Antibody Fv mutations against a Cacopsylla melanoneura MADF domain-containing protein

The target was a MADF domain-containing protein from Cacopsylla melanoneura.

Target sequence: MEIHRESWRDPDQLVRLINEFKIRPILWDSTQENYFKNKKQRQTGLIEIASIFDTTIHDIDRRWRNLRTIYRRELKKVLEEGQNGRPVKVKWFPYPYMNAFLYRVCVKEQEQERGVQFLEDLVNVEIEVIHH

Starting Fv, numbered sequentially along each chain: VH: QVQLQESGPGLVEPSGTLSLTCAVSGGSISIRYVWTWVRQTPGTGLEWIGEIASDGSTNYNPSLKSRVTISVDKSKNQFSLKLSSVIAADTAAYYCARGDDDDKDLDYWGQGTLVTVSS VL: DIQMTQSPSSLSASVGDRVSITCRASQNIDYNLNWYQQKPGKAPKLLINAQGELGSGVPSRVSGSGSGTDFTLTISSLQSEDFATYYCQQDFDDPYTFGQGTKVEIK

This is the structural model for those sequences.
């Protein structure tokens, strides 16, 4: 029986989604040559993911854009507070799953935007997320 | 808040080179975005000219590719447009804009500058 | 190049009206369409992107729908600040082409 659509409120399904993007670097690795020209090729990856979750490409793309927006916001806080020497806790449960592969790309964006280089130990610090 | 501002000569002689600069303030030119030129005429409407990534990689409208050069100067936080061998049809309002690196939506635009090619 | 055709070329409406503008692509572009608003003497402003995200400061009365070749921008309750020309743009394949525009005039 095919599942036509699942709620994105299910944590296991959201982690599955993140992992499907992780294994498809063409969809997220903006440091690769010609990344910004590969939009058509990225559509193929989105089609595959949409098929896995029995949903539309639009739903997948909207979810991914939202996940990246939240991740960038949380990473910015981590980088700012970590440079001030304060402990950093991230309550958004997808953060460690996003951070496993996106931090190098998104840290580079922040370094370029601020004209600085973040210390490696700040960018490699594990952030504990508390679940109940 | 990110702001973009076009500058350059408003009048160019036929067969000359149109040269514009877009100054970016309130944010930095970074790999997160592509940096875009668009022009507008009453006859052809809005026309995408091309884009440049922060590493200097470009993508141009094929109709203009032979005459277009887009450049980035990260030290000045600026990117530029050169259009060679201009003709009267190149008379337009020229806009610079910031695009998403993946989805290409243009979320911030300069105010535009009119460039006239005199006959 | 993907051709984008808007209709109508212009329309007149009153404050409070529901307004719809259509955009047709010359080929299937899936959902890859953005909408912009331009007021006289100003640059275009992003209203809603292909993912359905509203641009900065854009009210929720603005919505986009459609996929494939046929797309619609809807303003559910027209306000005086909605006087403008509206443009669609496909972001499916370069060159990223625009529609010719739809001018919305208030009666």
């Amino acid at each position: 029986m095919e599942i036509h659509r699942e709620s994105w409120r299910d944590p296991d399904q959201l982690v599955r989604l993140i992992n499907e993007f992780k294994i498809r670097p063409i969809l997220w690795d903006s440091t690769q040559e010609n990344y910004f020209k590969n939009k058509k090729q990225r559509q193929t990856g989105l089609i595959e993911i949409a098929s896995i979750f029995d949903t539309t490409i639009h739903d997948i793309d909207r979810r991914w854009r939202n996940l990246r927006t939240i991740y960038r916001r949380e990473l910015k806080k981590v980088l700012e507070e970590g440079q001030n020497g304060r402990p950093v806790k991230v309550k958004w449960f997808p953060y460690p799953y996003m951070n496993a592969f996106l931090y190098r790309v998104c840290v580079k964006e922040q370094e370029q935007e601020r004209g600085v280089q973040f210390l490696e130990d700040l960018v490699n610090v594990e952030i504990e997320v508390i679940h109940h | 808040q990110v702001q973009l501002q076009e500058s350059g000569p408003g009048l160019v002689e036929p067969s000359g080179t149109l040269s514009l600069t877009c100054a970016v303030s309130g944010g930095s030119i970074s790999i997160r975005y592509v940096w875009t030129w668009v022009r507008q005429t009453p006859g052809t409407g809005l026309e995408w000219i091309g884009e440049i990534a922060s590493d200097g990689s470009t993508n141009y409208n094929p109709s203009l590719k032979s005459r277009v050069t887009i450049s980035v100067d990260k030290s000045k936080n600026q990117f530029s447009l050169k259009l060679s061998s201009v003709i009267a049809a190149d008379t337009a309002a020229y806009y610079c804009a910031r695009g998403d690196d993946d989805d290409k939506d243009l979320d911030y635009w300069g105010q535009g500058t009119l460039v006239t090619v005199s006959s | 190049d993907i051709q984008m055709t808007q209709s109508p070329s212009s329309l007149s409406a009153s404050v409070g009206d529901r307004v719809s503008i259509t955009c047709r692509a010359s080929q299937n572009i899936d959902y890859n369409l953005n909408w912009y608003q331009q007021k006289p003497g100003k640059a275009p402003k992003l209203l809603i992107n292909a993912q359905g995200e509203l641009g900065s400061g854009v009210p929720s009365r603005v919505s986009g729908s459609g996929s494939g070749t046929d797309f619609t921008l809807t303003i559910s309750s027209l306000q005086s600040e909605d006087f403008a020309t509206y443009y669609c743009q496909q972001d499916f394949d370069d060159p990223y082409t625009f529609g010719q525009g739809t001018k919305v005039e208030i009666k």

Binding was never measured; all structures and effects described here are computed predictions.

The first mutant changed R to I at heavy position 32, in CDR-H1, where arginine lay against target E109 and R72 despite sharing the latter's charge. It was predicted to bind far less avidly than the starting design, which remained the reference. The Fv could no longer be placed reliably on the target, suggesting that a short hydrophobic side chain could not stand in for arginine near E109.

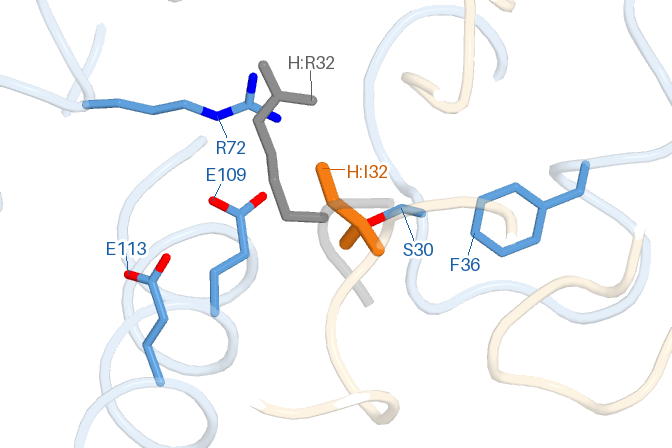
Heavy R to I at position 32 near target R72 and E109, with the old side chain gray, the new one orange and target residues blue. Each close-up shows one of several predicted models, with close polar atoms joined by dashes; the description keeps to bonds found in a majority of the models.

Heavy S28, also in CDR-H1, rested on target E113 and hydrogen bonded to its backbone. Introducing S to N at position 28 was predicted to raise binding, and this mutant became the reference. Asparagine bonded to the backbones of both target Q112 and E113, and its own backbone paired with that of E113. The longer polar side chain probably secured the loop at this helix end.

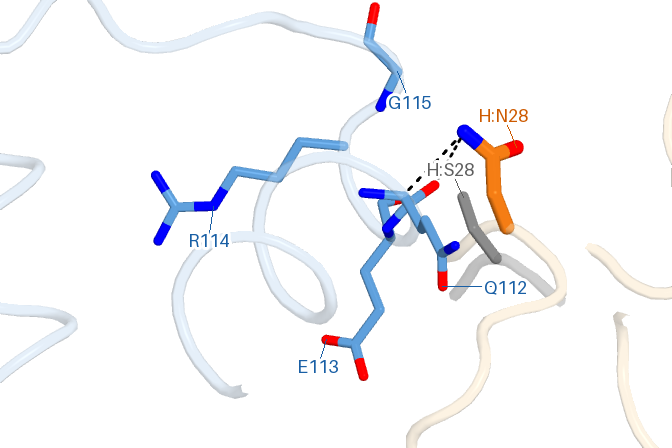
Heavy S to N at position 28, beside target Q112 and E113.

In CDR-H3, heavy K104 hydrogen bonded to the backbone of target F36. For predicted binding, K to M at position 104 was detrimental. Methionine only grazed target K39, while the heavy T58 bond to target K37 and the heavy D102 salt bridge to target R42 disappeared. Removing the lysine's amine may have loosened the surrounding contacts.

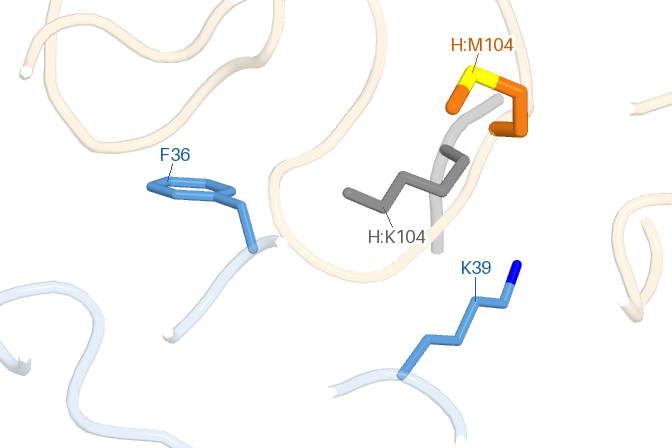
Heavy K to M at position 104, near target F36 and K39.

The next mutation was D to E at heavy position 102, a CDR-H3 residue that formed salt bridges with target R42 and R68 close to the acidic target D61. Versus the reference, it was predicted to bind about equally well and was not kept. Glutamate retained those bridges and added bonds to target R65, Y35 and K39, but light A50 and Q51 lost contact with target H58 and R62, respectively. Gains and losses apparently balanced.

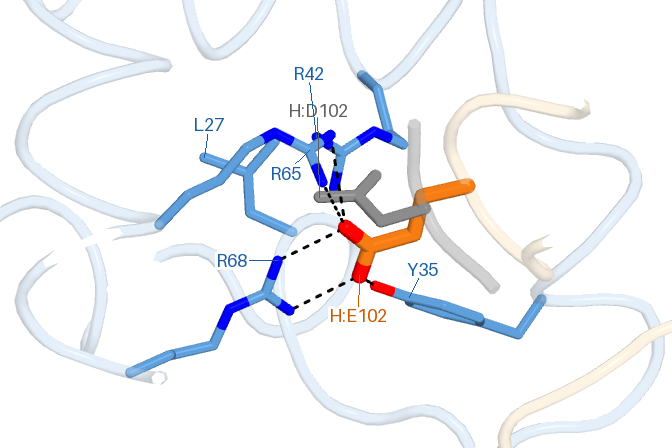
Heavy D to E at position 102, among target Y35, R42, R65 and R68.

Heavy G27, in CDR-H1, only brushed target E113. The mutant with G to S at position 27 was expected to bind less avidly than the reference. Serine found no lasting contact, and neighboring heavy N28 lost its hydrogen bonds to E113, despite gains in CDR-H3. Glycine may have allowed a backbone shape that positioned N28.

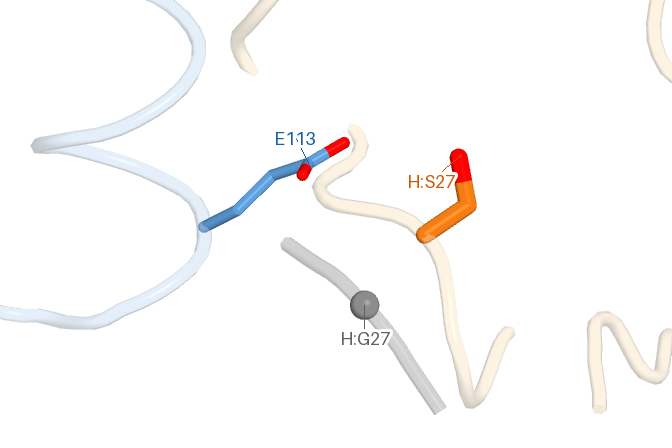
Heavy G to S at position 27, near target E113.

Heavy R32, lying against target R72 and E109, was then changed from R to N. Introducing this mutation was predicted to lower binding sharply. As with isoleucine, no dependable bound structure emerged. Polarity alone seemed insufficient, pointing to arginine's length, its charge or both.

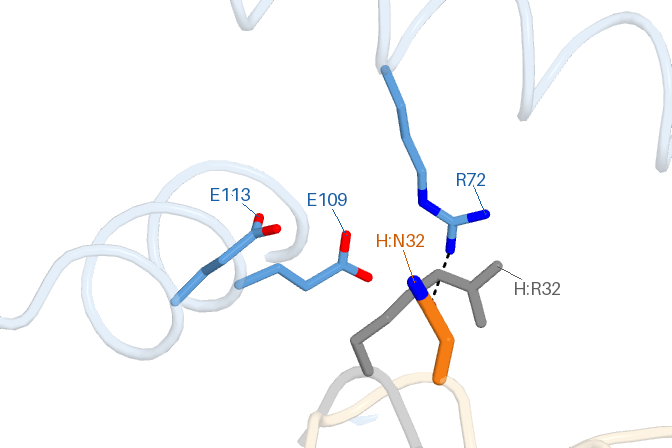
Heavy R to N at position 32, near target R72 and E109.

In CDR-H2, heavy S54 made only glancing contact with target Q112. For modelled binding, S to R at position 54 was detrimental. Arginine bonded to target S30 and leaned on target F36, but heavy N28 lost its hold on target E113. The larger residue plausibly shifted the Fv at the expense of CDR-H1.

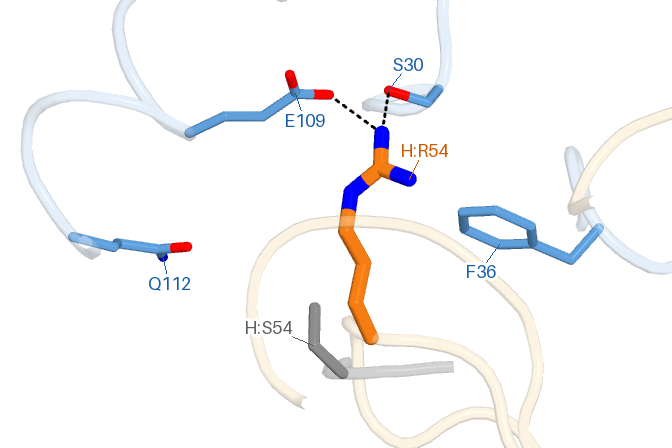
Heavy S to R at position 54, near target S30, F36 and Q112.

Light N32, in CDR-L1, scarcely reached target Q43 in the reference. Versus that design, N to L at position 32 was predicted to bind better, and it was carried forward alongside heavy N28. Leucine settled against target K39 and Q43, and heavy D102 gained packing and a hydrogen bond with target Y35. The nonpolar portions of lysine and glutamine likely offered leucine a suitable surface.

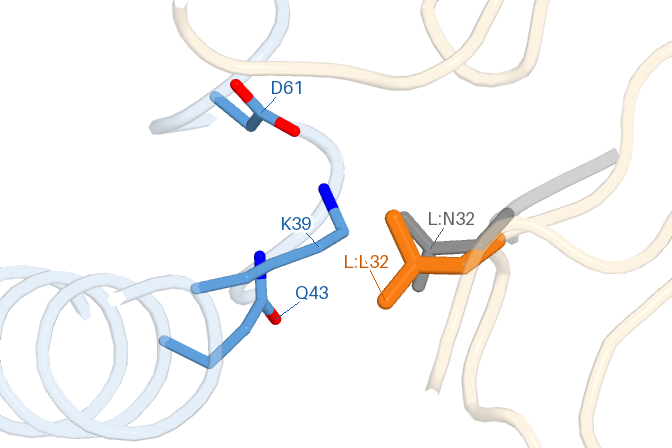
Light N to L at position 32, beside target K39 and Q43.

Light E53, in CDR-L2, lay against target R65 and formed a salt bridge with it. The mutant with E to D at position 53 was expected to bind less avidly than the reference. Aspartate made no persistent contact, and light Q51 slipped off target R62. The shorter acid seemed unable to reach R65.

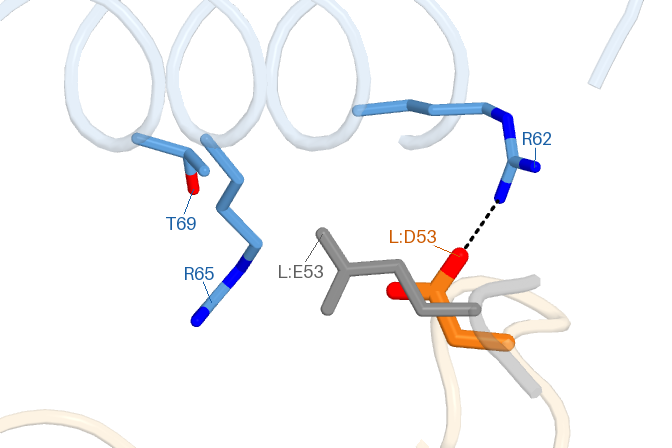
Light E to D at position 53, near target R62 and R65.

Heavy I29, in CDR-H1, was in marginal contact with target Q112. Introducing I to L at position 29 was predicted to lower binding. Leucine's contact was equally marginal, while heavy N59 left target F36 and heavy D102 lost a backbone bond to target R42. The local contacts did not explain the result.

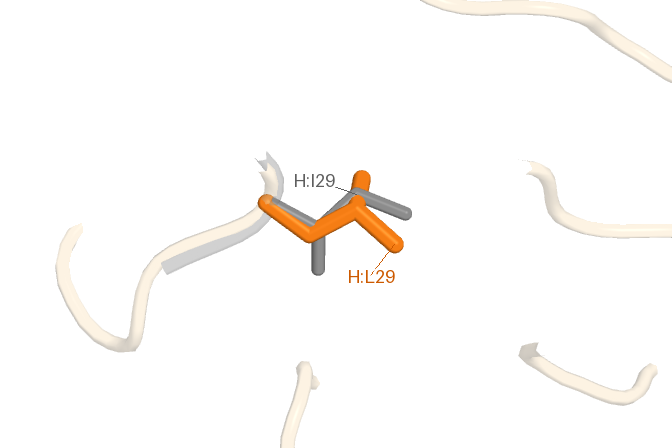
Heavy I to L at position 29, with no target residue near enough to draw.

Another mutant changed S to Y at heavy position 54, where serine skimmed target Q112. For predicted binding, this was strongly detrimental. Tyrosine bonded to target S30 and rested on target F36, while heavy N28 lost its hydrogen bonds to target E113 and heavy S30 left Q112. As with arginine, added bulk appeared to trade away more valuable CDR-H1 contacts.

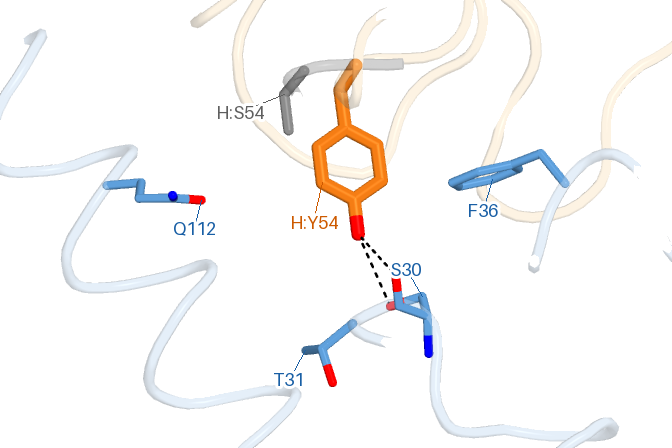
Heavy S to Y at position 54, near target S30, F36 and Q112.

In CDR-L3, light F92 lay just within reach of target K39. Versus the reference, F to Y at position 92 was predicted to bind about as well and was not adopted. Tyrosine was just as peripheral, so its hydroxyl presumably had little to offer, and the loss of some heavy-chain contacts carried no evident cost.

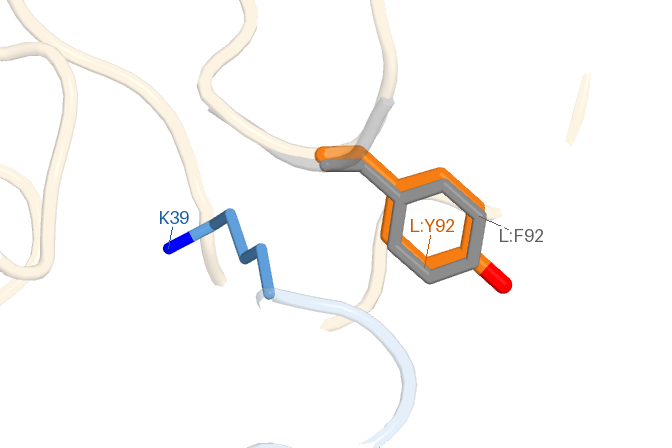
Light F to Y at position 92, near target K39.

Heavy D101, in CDR-H3, sat against target Y35 with its negative charge close to target E109. The mutant with D to Q at position 101 was expected to bind more avidly and became the reference. Glutamine stayed on Y35 and hydrogen bonded to both target R72 and E109. Its neutral amide, able to donate and accept hydrogen bonds, probably relieved the repulsion while engaging both oppositely charged residues.

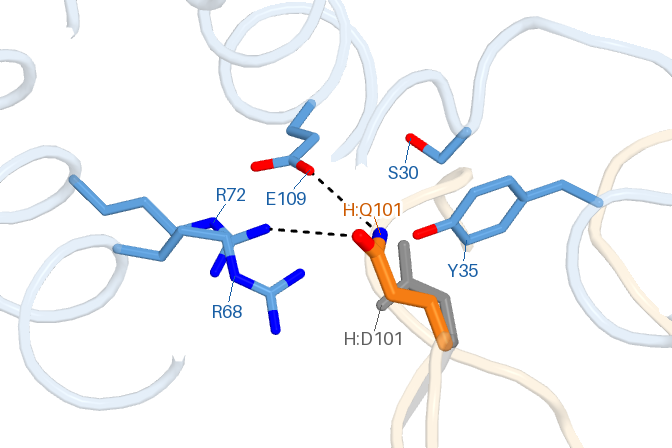
Heavy D to Q at position 101, among target Y35, R72 and E109.

With heavy Q101 in place, E to D at light position 53 was revisited, glutamate still forming its salt bridge with target R65. Introducing it was now predicted to leave binding roughly intact, and it was not kept. Aspartate again made no lasting contact. Heavy-chain gains at target F36, K37 and K39 may have offset that and losses at target R65, R72 and E113, so the cost of the shorter acid seemed to depend on its background.

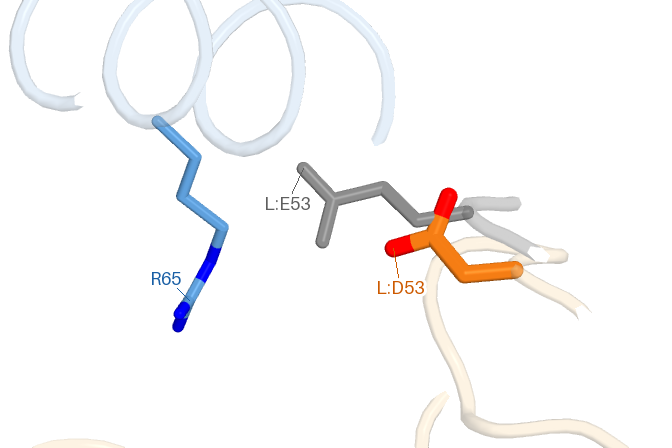
Light E to D at position 53 in the heavy Q101 background, near target R65.

The best design combined heavy S to N at position 28, light N to L at position 32 and heavy D to Q at position 101. It was predicted to bind far better than the start, with a confidently modelled interface.

Final Fv: VH: QVQLQESGPGLVEPSGTLSLTCAVSGGNISIRYVWTWVRQTPGTGLEWIGEIASDGSTNYNPSLKSRVTISVDKSKNQFSLKLSSVIAADTAAYYCARGDQDDKDLDYWGQGTLVTVSS VL: DIQMTQSPSSLSASVGDRVSITCRASQNIDYLLNWYQQKPGKAPKLLINAQGELGSGVPSRVSGSGSGTDFTLTISSLQSEDFATYYCQQDFDDPYTFGQGTKVEIK

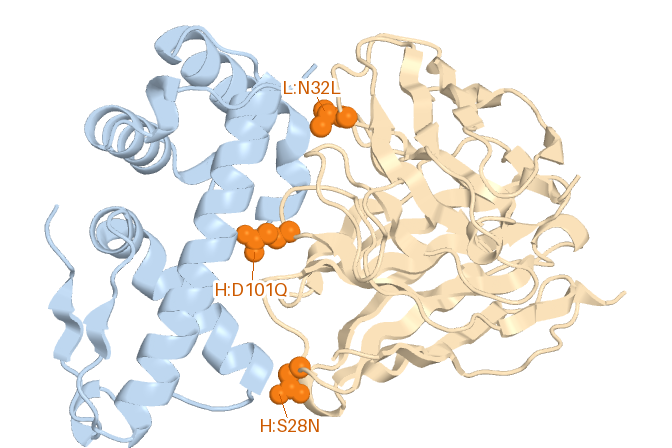
The final complex, with the target pale blue, the Fv pale orange and side chains that differ from the start as orange spheres.

Overall, the predictions favored a secure CDR-H1 along target E109, Q112 and E113, with glycine at heavy 27, asparagine at 28, isoleucine at 29 and arginine at 32. Acids at heavy 100, 102, 103 and 105 and light 53, 91 and 93 met the basic surface of target K39, K40, R42, R65 and R68, though only heavy 102 and light 53 were varied. Near target E109, a neutral amide at heavy 101 was preferred to an acid. Light 32 favored leucine against target K39 and Q43, and heavy 104 favored lysine over methionine. Untested contacts included CDR-H2 around target F36, and light Y31 and Q51 at target D61.

The predictions argued most strongly against replacing heavy R32 or placing a bulky residue at heavy 54, and gave no reason to shorten light E53. New contacts did not improve predicted binding when they came at the cost of the heavy N28 bonds to target E113.